Substitutions in a minibinder against a GreA/GreB domain protein

The target is the transcription elongation factor GreA/GreB C-terminal domain-containing protein from Alcaligenaceae.

Target sequence: MHAPLHERILTELDHARLAGLLTRLTARGYVEASHDAHDLLDTTPILPGRAVPPDIVTMRTRIRLRDDAGQERALRLVYPAEADAGHGDISVLSPLGLSLIGCRMGQTIQWQGPDRVVHRGTVAEILYQPEAAGDYGT

Starting binder sequence: RRRRRRRRKRRISELLKEILYSFFINYKASGQPPKSTKELKKIALKKFTAALREQLKDDDVDVEEEIEDSKELFDVYFAMTEAHFLL

A model of the two together, with the target as the first chain:
């Protein structure tokens, strides 16, 4: 299953950190979902954090995600070491996380859930974006 | 040789996936009070570390270096597996 094509934006810092992470993981035998992550990094426009629009889902942005049933949940994109599913801190390398990073508020995303069913959701709200709050080094 | 190292990395990756899946199955089945992500990660890491030492005890490798080199991969698979079982 290939995620839908979206016009995405990454900050310079998010791009650099993800690229470094993927390089280290590949050297250690990680191959799962890495094709999609590498494609994201190779094709996505990059902006300085100071220039990123406030409605873009960047690393450590907290969002409200609305599913097809209308249920909403608060999520925050984080790097894998910081993941905490019980508090809504979702690894950027998960299927959901990869579909969210760089997306704009109002966009519909798709991801394959643990039951292999494709789920759809909409980024209903940006609750906190570090760059909009002046934090460019989170 | 590169093939031997590549096979070892694949073995470690498969062991990690197996340990974490089994860990979360047993945790969910246990009926124990909920534990934090931090507590679960600490317990799972100990189980993985012990299993890795056992799997590599007859290999001609620095086992402690392999453990350190596997920590970032552990974080990735732990996060995926936790999400699978808890979300």
């Amino acid at each position: 299953m290939h995620a839908p094509l979206h016009e995405r934006i990454l900050t310079e810092l998010d791009h650099a950190r993800l690229a470094g992470l993927l390089t280290r993981l590949t050297a250690r035998g990680y191959v799962e979902a890495s094709h999609d992550a590498h494609d994201l990094l190779d094709t996505t426009p990059i902006l300085p954090g100071r220039a990123v629009p406030p409605d873009i889902v960047t690393m450590r942005t907290r969002i409200r995600l609305r599913d097809d049933a209308g249920q909403e949940r608060a999520l925050r994109l984080v790097y894998p070491a910081e993941a905490d599913a019980g508090h809504g801190d979702i690894s950027v390398l998960s299927p959901l996380g990869l579909s969210l990073i760089g997306c704009r508020m109002g966009q519909t995303i798709q991801w394959q859930g643990p039951d292999r069913v494709v789920h759809r959701g909409t980024v209903a709200e940006i609750l906190y974006q570090p760059e909009a709050a002046g934090d460019y080094g989170t | 040789r590169r093939r031997r190292r590549r096979r070892r990395k694949r073995r470690i990756s498969e062991l990690l996936k197996e340990i974490l899946y089994s860990f979360f199955i047993n945790y969910k089945a246990s009926g124990q009070p909920p534990k934090s992500t931090k507590e679960l990660k600490k317990i799972a890491l100990k189980k993985f570390t012990a299993a890795l030492r056992e799997q590599l005890k007859d290999d001609d490798v620095d086992v402690e270096e392999e453990i350190e080199d596997s920590k970032e991969l552990f974080d990735v698979y732990f996060a995926m597996t936790e999400a699978h079982f808890l979300l």

Nothing here rests on measurement, as every structure and outcome is a computed prediction.

1. Is E82K, in the binder's third helix, harmful or helpful? Prediction: Very harmful, apparently. Binder E82 rests against target A85, close to the like charge of target D84. Lysine looks like a natural partner for that acid, yet the mutant cannot be placed reliably on the target, and the contacts do not explain why. The starting design remains the current lead.

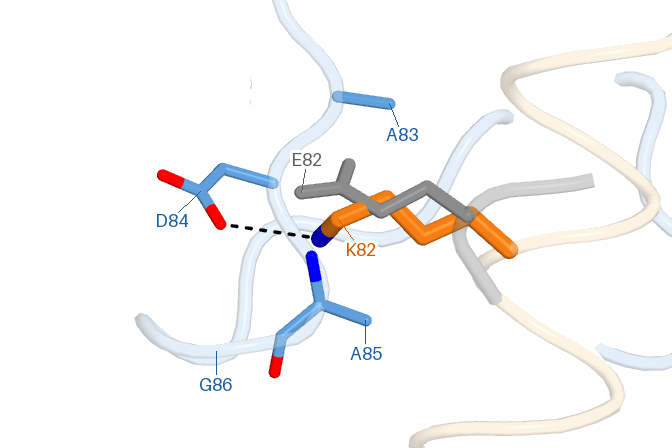
E82K is shown with target A83, D84, A85 and G86, with the old side chain gray, the new one orange and the target's residues blue. These views use one predicted model apiece and draw its polar contacts as dashes; the text goes by what most predictions agree on, which may be fewer bonds.

2. In short, what is the expected effect of T37S+V76I on binding? Prediction: Expected to diminish binding. In the binder's second helix, serine keeps the hydrogen bond that T37 makes to target D84. In the third, I76 still meets target L25, P80 and L93 but loses Y30, while binder Y77 parts from target Y30 and E32. A few contacts form elsewhere. The larger isoleucine may shift the helix, though neither substitution is tested alone. Both are dropped.

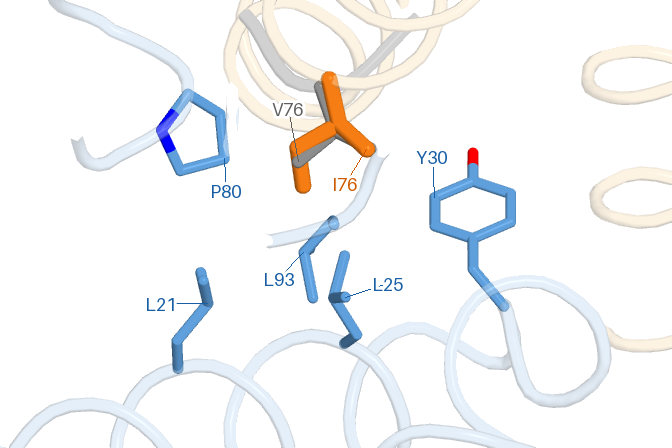
V76I is shown with target L21, L25, Y30, P80 and L93.

3. In terms of binding, is the D75Y mutant an improvement or a regression over the current lead? Prediction: A regression. Binder D75, in the third helix, lies against target A81, whereas tyrosine finds no lasting partner. The site may have no pocket for a large ring, and D75 stays.

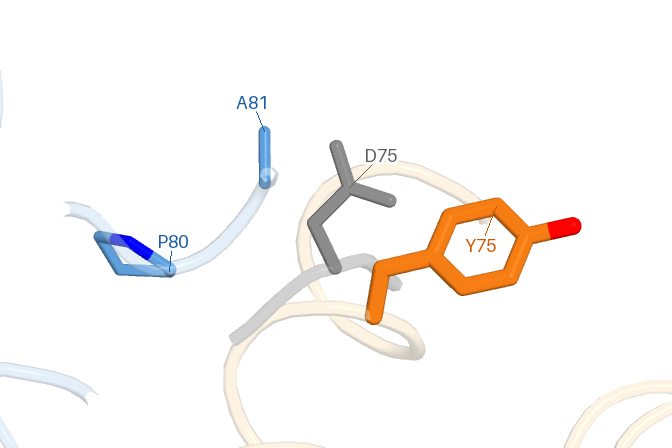
D75Y is shown beside target P80 and A81.

4. Does the A79L+A83Q mutant gain or lose affinity for the target? Prediction: It loses a great deal of affinity. Both alanines sit in the binder's third helix, where A79 grazes target P80, A83 and S91, and binder A83 just reaches target A85. With both enlarged, no dependable binding mode emerges. Crowding is plausible, but this pair cannot show which position is responsible, and it is set aside.

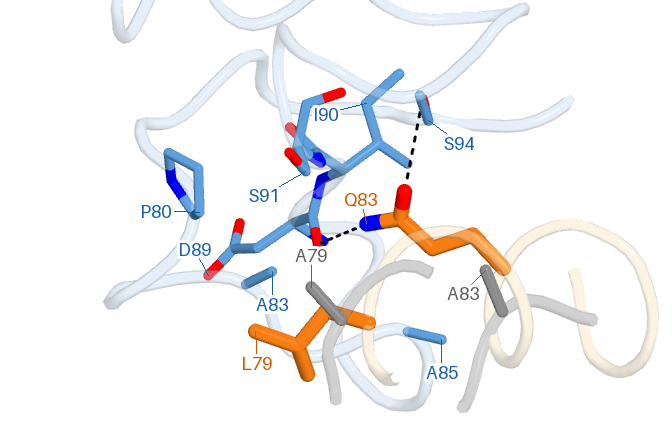
A79L+A83Q is shown with target P80, A83, A85, D89, I90, S91 and S94.

5. Is the interaction with the target likely to be reinforced by A79T? Prediction: No, likely undermined severely. Alanine's light touch on target P80, A83 and S91 gives way to an uncertain complex. Threonine branches close to the backbone and suits a helix less well, so either its shape or its effect on the helix could matter. The current lead keeps A79.

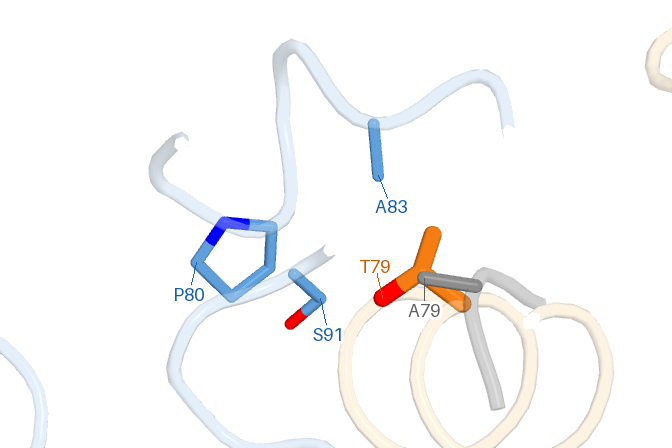
A79T is shown with target P80, A83 and S91.

6. Is K41Y+E72H harmful or helpful? Prediction: Very harmful, apparently. Binder K41, in the second helix, donates a hydrogen bond to the backbone of target A81. Binder E72, in the third, lies across target L21 and L25 and forms a salt bridge with R24. Replacing both flexible side chains with rings leaves no credible placement on the target. The damage cannot be assigned to either substitution, and neither is kept.

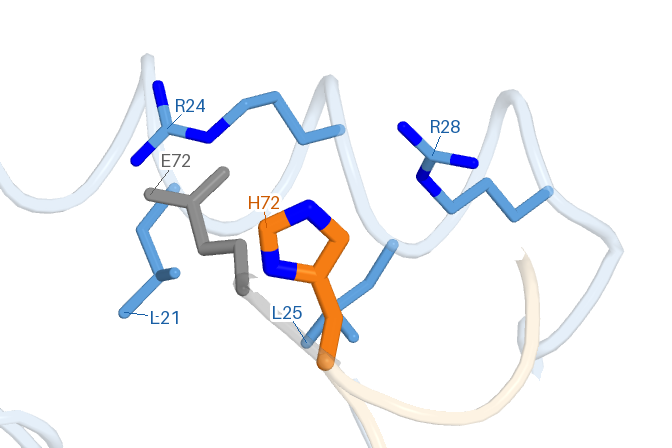
E72H is shown with target L21, R24, L25 and R28.

7. Briefly, what is the expected effect of A79L alone? Prediction: Expected to diminish binding sharply. Leucine facing target P80, A83 and S91 is enough to unsettle the modelled complex without A83Q. Together with the threonine result, this suggests that binder A79 occupies a gap with little spare room. The alanine stays.

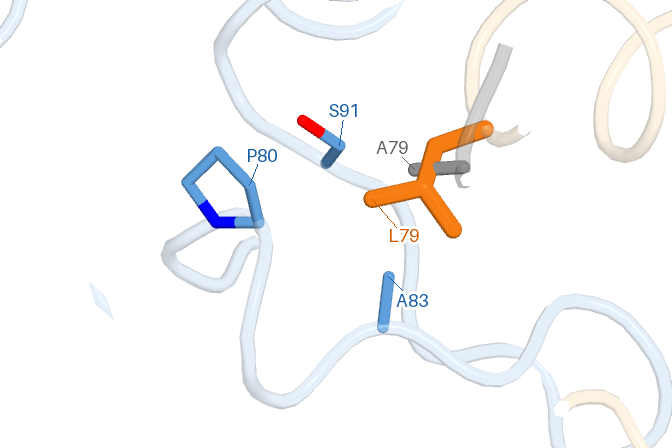
A79L is shown with target P80, A83 and S91.

8. For binding, is E72D+E82F an improvement or a regression over the current lead? Prediction: A large regression. Aspartate keeps the charge of binder E72 but has less reach toward target L21, R24 and L25, while phenylalanine replaces the acid beside target D84 and A85. The mutant has no trustworthy pose from which to read new contacts or apportion blame, and it is discarded.

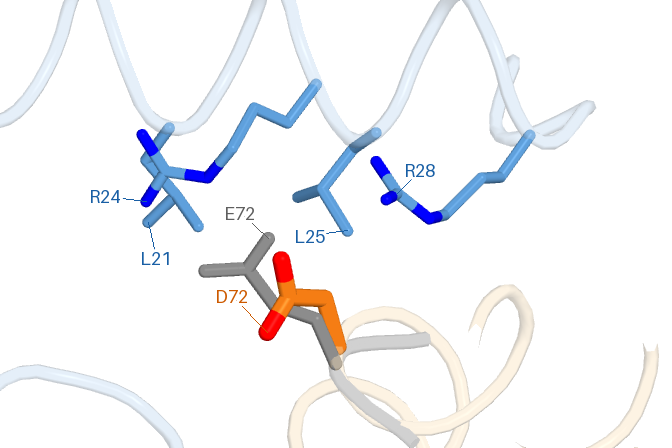
E72D, laid onto the earlier design's pose, is shown with target L21, R24, L25 and R28.

9. Does E82F by itself gain or lose affinity for the target? Prediction: It loses affinity heavily. The glutamate's contact with target A85 gives way to no well-defined complex, so E82F could account for the previous result without E72D. Removing the like charge near target D84 again brings no benefit, and E82 is retained.

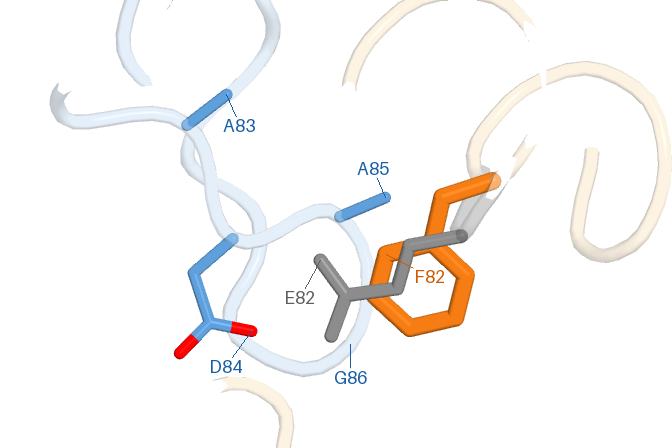
E82F is shown with target A83, D84, A85 and G86.

10. Is the interaction likely to be reinforced by H84F? Prediction: Yes, likely reinforced. Near the end of the binder's third helix, H84 touches target P114, and phenylalanine covers G113 as well. A nonpolar ring probably suits the proline and exposed backbone of this loop. Elsewhere, binder R5 and K9 gain hydrogen bonds to the backbone of target R28, while some contacts lapse, including the salt bridge from binder K17 to target E32. This mutant becomes the current lead.

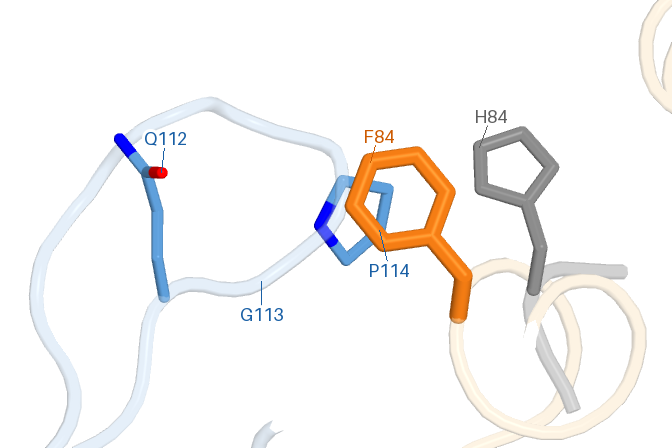
H84F is shown with target Q112, G113 and P114.

11. Is E72R+D75F harmful or helpful? Prediction: Very harmful, apparently. In the current lead, E72 pairs with target R24 and R28, and D75 leans on target A81. The mutant finds no convincing seat. Arginine may be repelled by the two target arginines, and phenylalanine may fit as poorly as tyrosine at binder position 75, but the effects are not separated. Neither is carried forward.

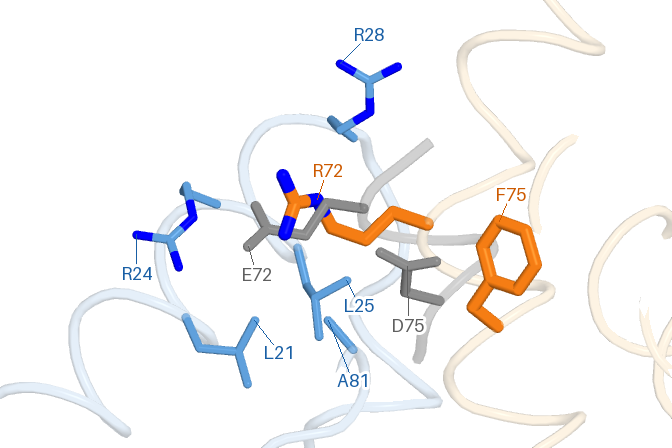
E72R+D75F is shown with target L21, R24, L25, R28 and A81.

12. What is the expected effect of E82M? Prediction: Expected to diminish binding greatly. Binder E82 contacts target A85, whereas methionine spreads over target A83, D84 and A85, and further contacts appear elsewhere. These gains do not explain the outcome, and they show that touching more of the target need not improve a design. The current lead is unchanged.

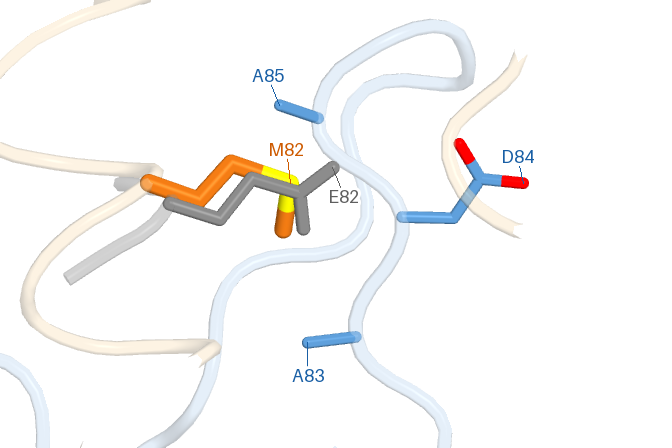
E82M is shown with target A83, D84 and A85.

13. In terms of binding, is E82H an improvement or a regression? Prediction: A severe regression. With histidine replacing the glutamate against target A85, the binder has no reliable position. Lysine, phenylalanine, methionine and histidine all fare badly here, which suggests that the glutamate supplies something its contacts do not reveal. It stays in place.

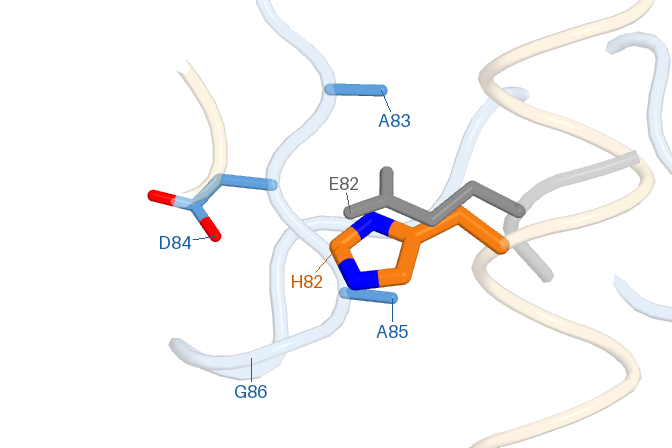
E82H is shown with target A83, D84, A85 and G86.

14. Does the E72L mutant gain or lose affinity for the target? Prediction: It gains a great deal of affinity. Leucine gives up the salt bridges to target R24 and R28 but nestles against L21, R24 and L25, and binder V76 regains a contact with target L25 that lapsed with H84F. Two leucines and an arginine's carbon stem offer a largely hydrophobic surface, and covering it is probably worth more than the ion pairs. E72L joins H84F in the current lead.

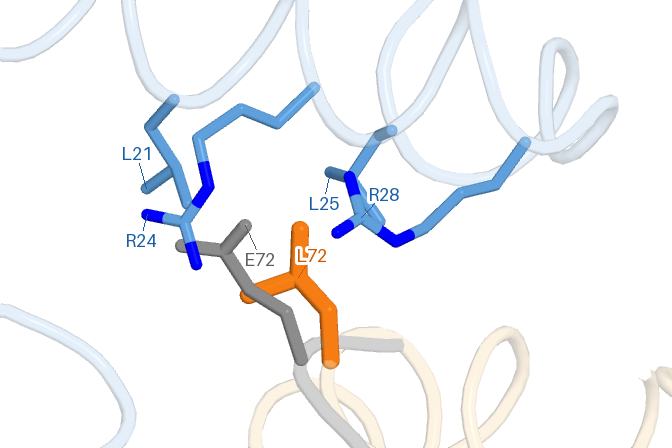
E72L is shown with target L21, R24, L25 and R28.

15. Is the interaction likely to be reinforced by M80A+A83E? Prediction: Yes, likely reinforced. In the binder's third helix, M80 touches target S94 and P95, and alanine keeps only S94. Binder A83 merely brushes target A85 and I90, whereas glutamate lies along I90 and hydrogen bonds to target S94 and the backbone of S91. The smaller residue may make room for these polar contacts, but the credit belongs to the pair. Both enter the current lead.

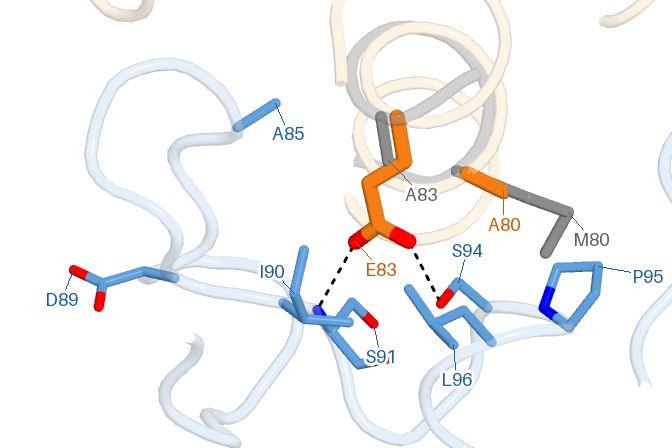
M80A+A83E is shown with target A85, D89, I90, S91, S94, P95 and L96.

16. Is L73F harmful or helpful? Prediction: Harmful, apparently. Binder L73, in the third helix, sits against target Y30, and phenylalanine reaches A33 too. However, binder K9 stops packing against target R28, and binder K41 loses its hydrogen bond to the backbone of target A81. The bulkier ring may nudge the binder out of position, and L73 is kept.

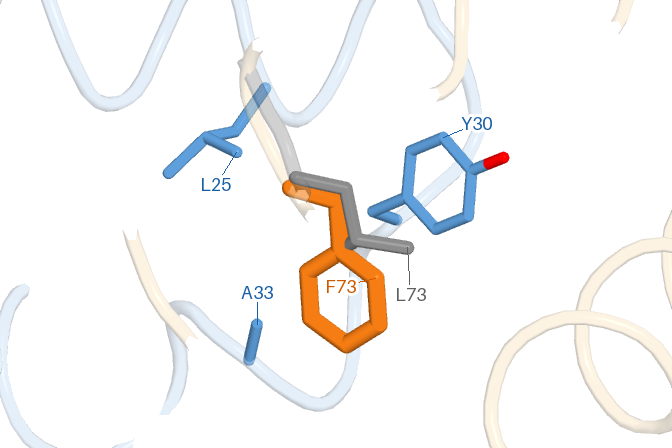
L73F is shown with target L25, Y30 and A33.

17. In short, what is the expected effect of K17T? Prediction: Expected to have essentially no effect. Binder K17, in the first helix, forms a salt bridge with target E32 again in the current lead, while threonine makes no steady contact. Binder E14 also ceases to lie near E32, so relief of that repulsion may offset the lost attraction. The current lead keeps K17.

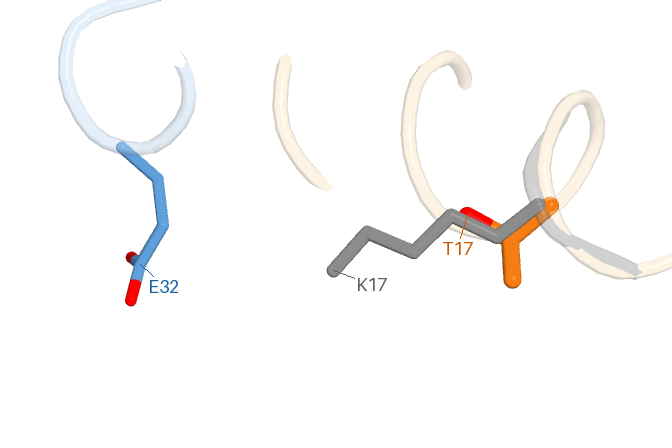
K17T is shown with target E32.

The best design overall carries E72L+M80A+A83E+H84F. It is predicted to bind far better than the starting design, and its interface is modelled with confidence.

Final binder sequence: RRRRRRRRKRRISELLKEILYSFFINYKASGQPPKSTKELKKIALKKFTAALREQLKDDDVDVEEEIEDSKLLFDVYFAATEEFFLL

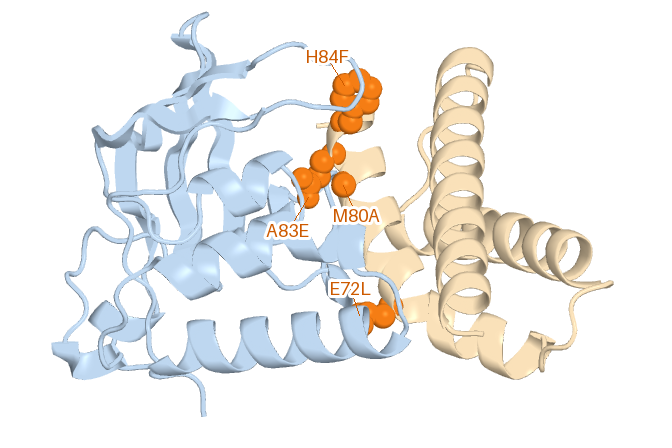
The whole final complex is shown with the target pale blue, the binder pale orange and the side chains that differ from the start as orange spheres.

The predictions favor a binder whose third helix carries most of the interface. Aliphatic side chains at binder L72, L73 and V76 cover the target patch formed by L21, R24, L25, Y30, P80 and L93, with leucine at 72 giving the largest predicted gain. Further along, they favor phenylalanine at binder 84 against target G113, P114 and D115, and a small residue at binder 80 together with a glutamate at 83 that hydrogen bonds to target S91 and S94. Binder K9, T37 and K41 add hydrogen bonds from the other helices, while the salt bridge from binder K17 appears dispensable.

The predictions also favor keeping alanine at binder 79 and glutamate at binder 82, despite the sparse contacts of the first and the like charge beside the second. They disfavor phenylalanine at binder 73 and tyrosine at 75. T37S, K41Y, D75F, V76I, A83Q and histidine, aspartate or arginine at binder 72 occur only in losing pairs, so the case against each is less certain.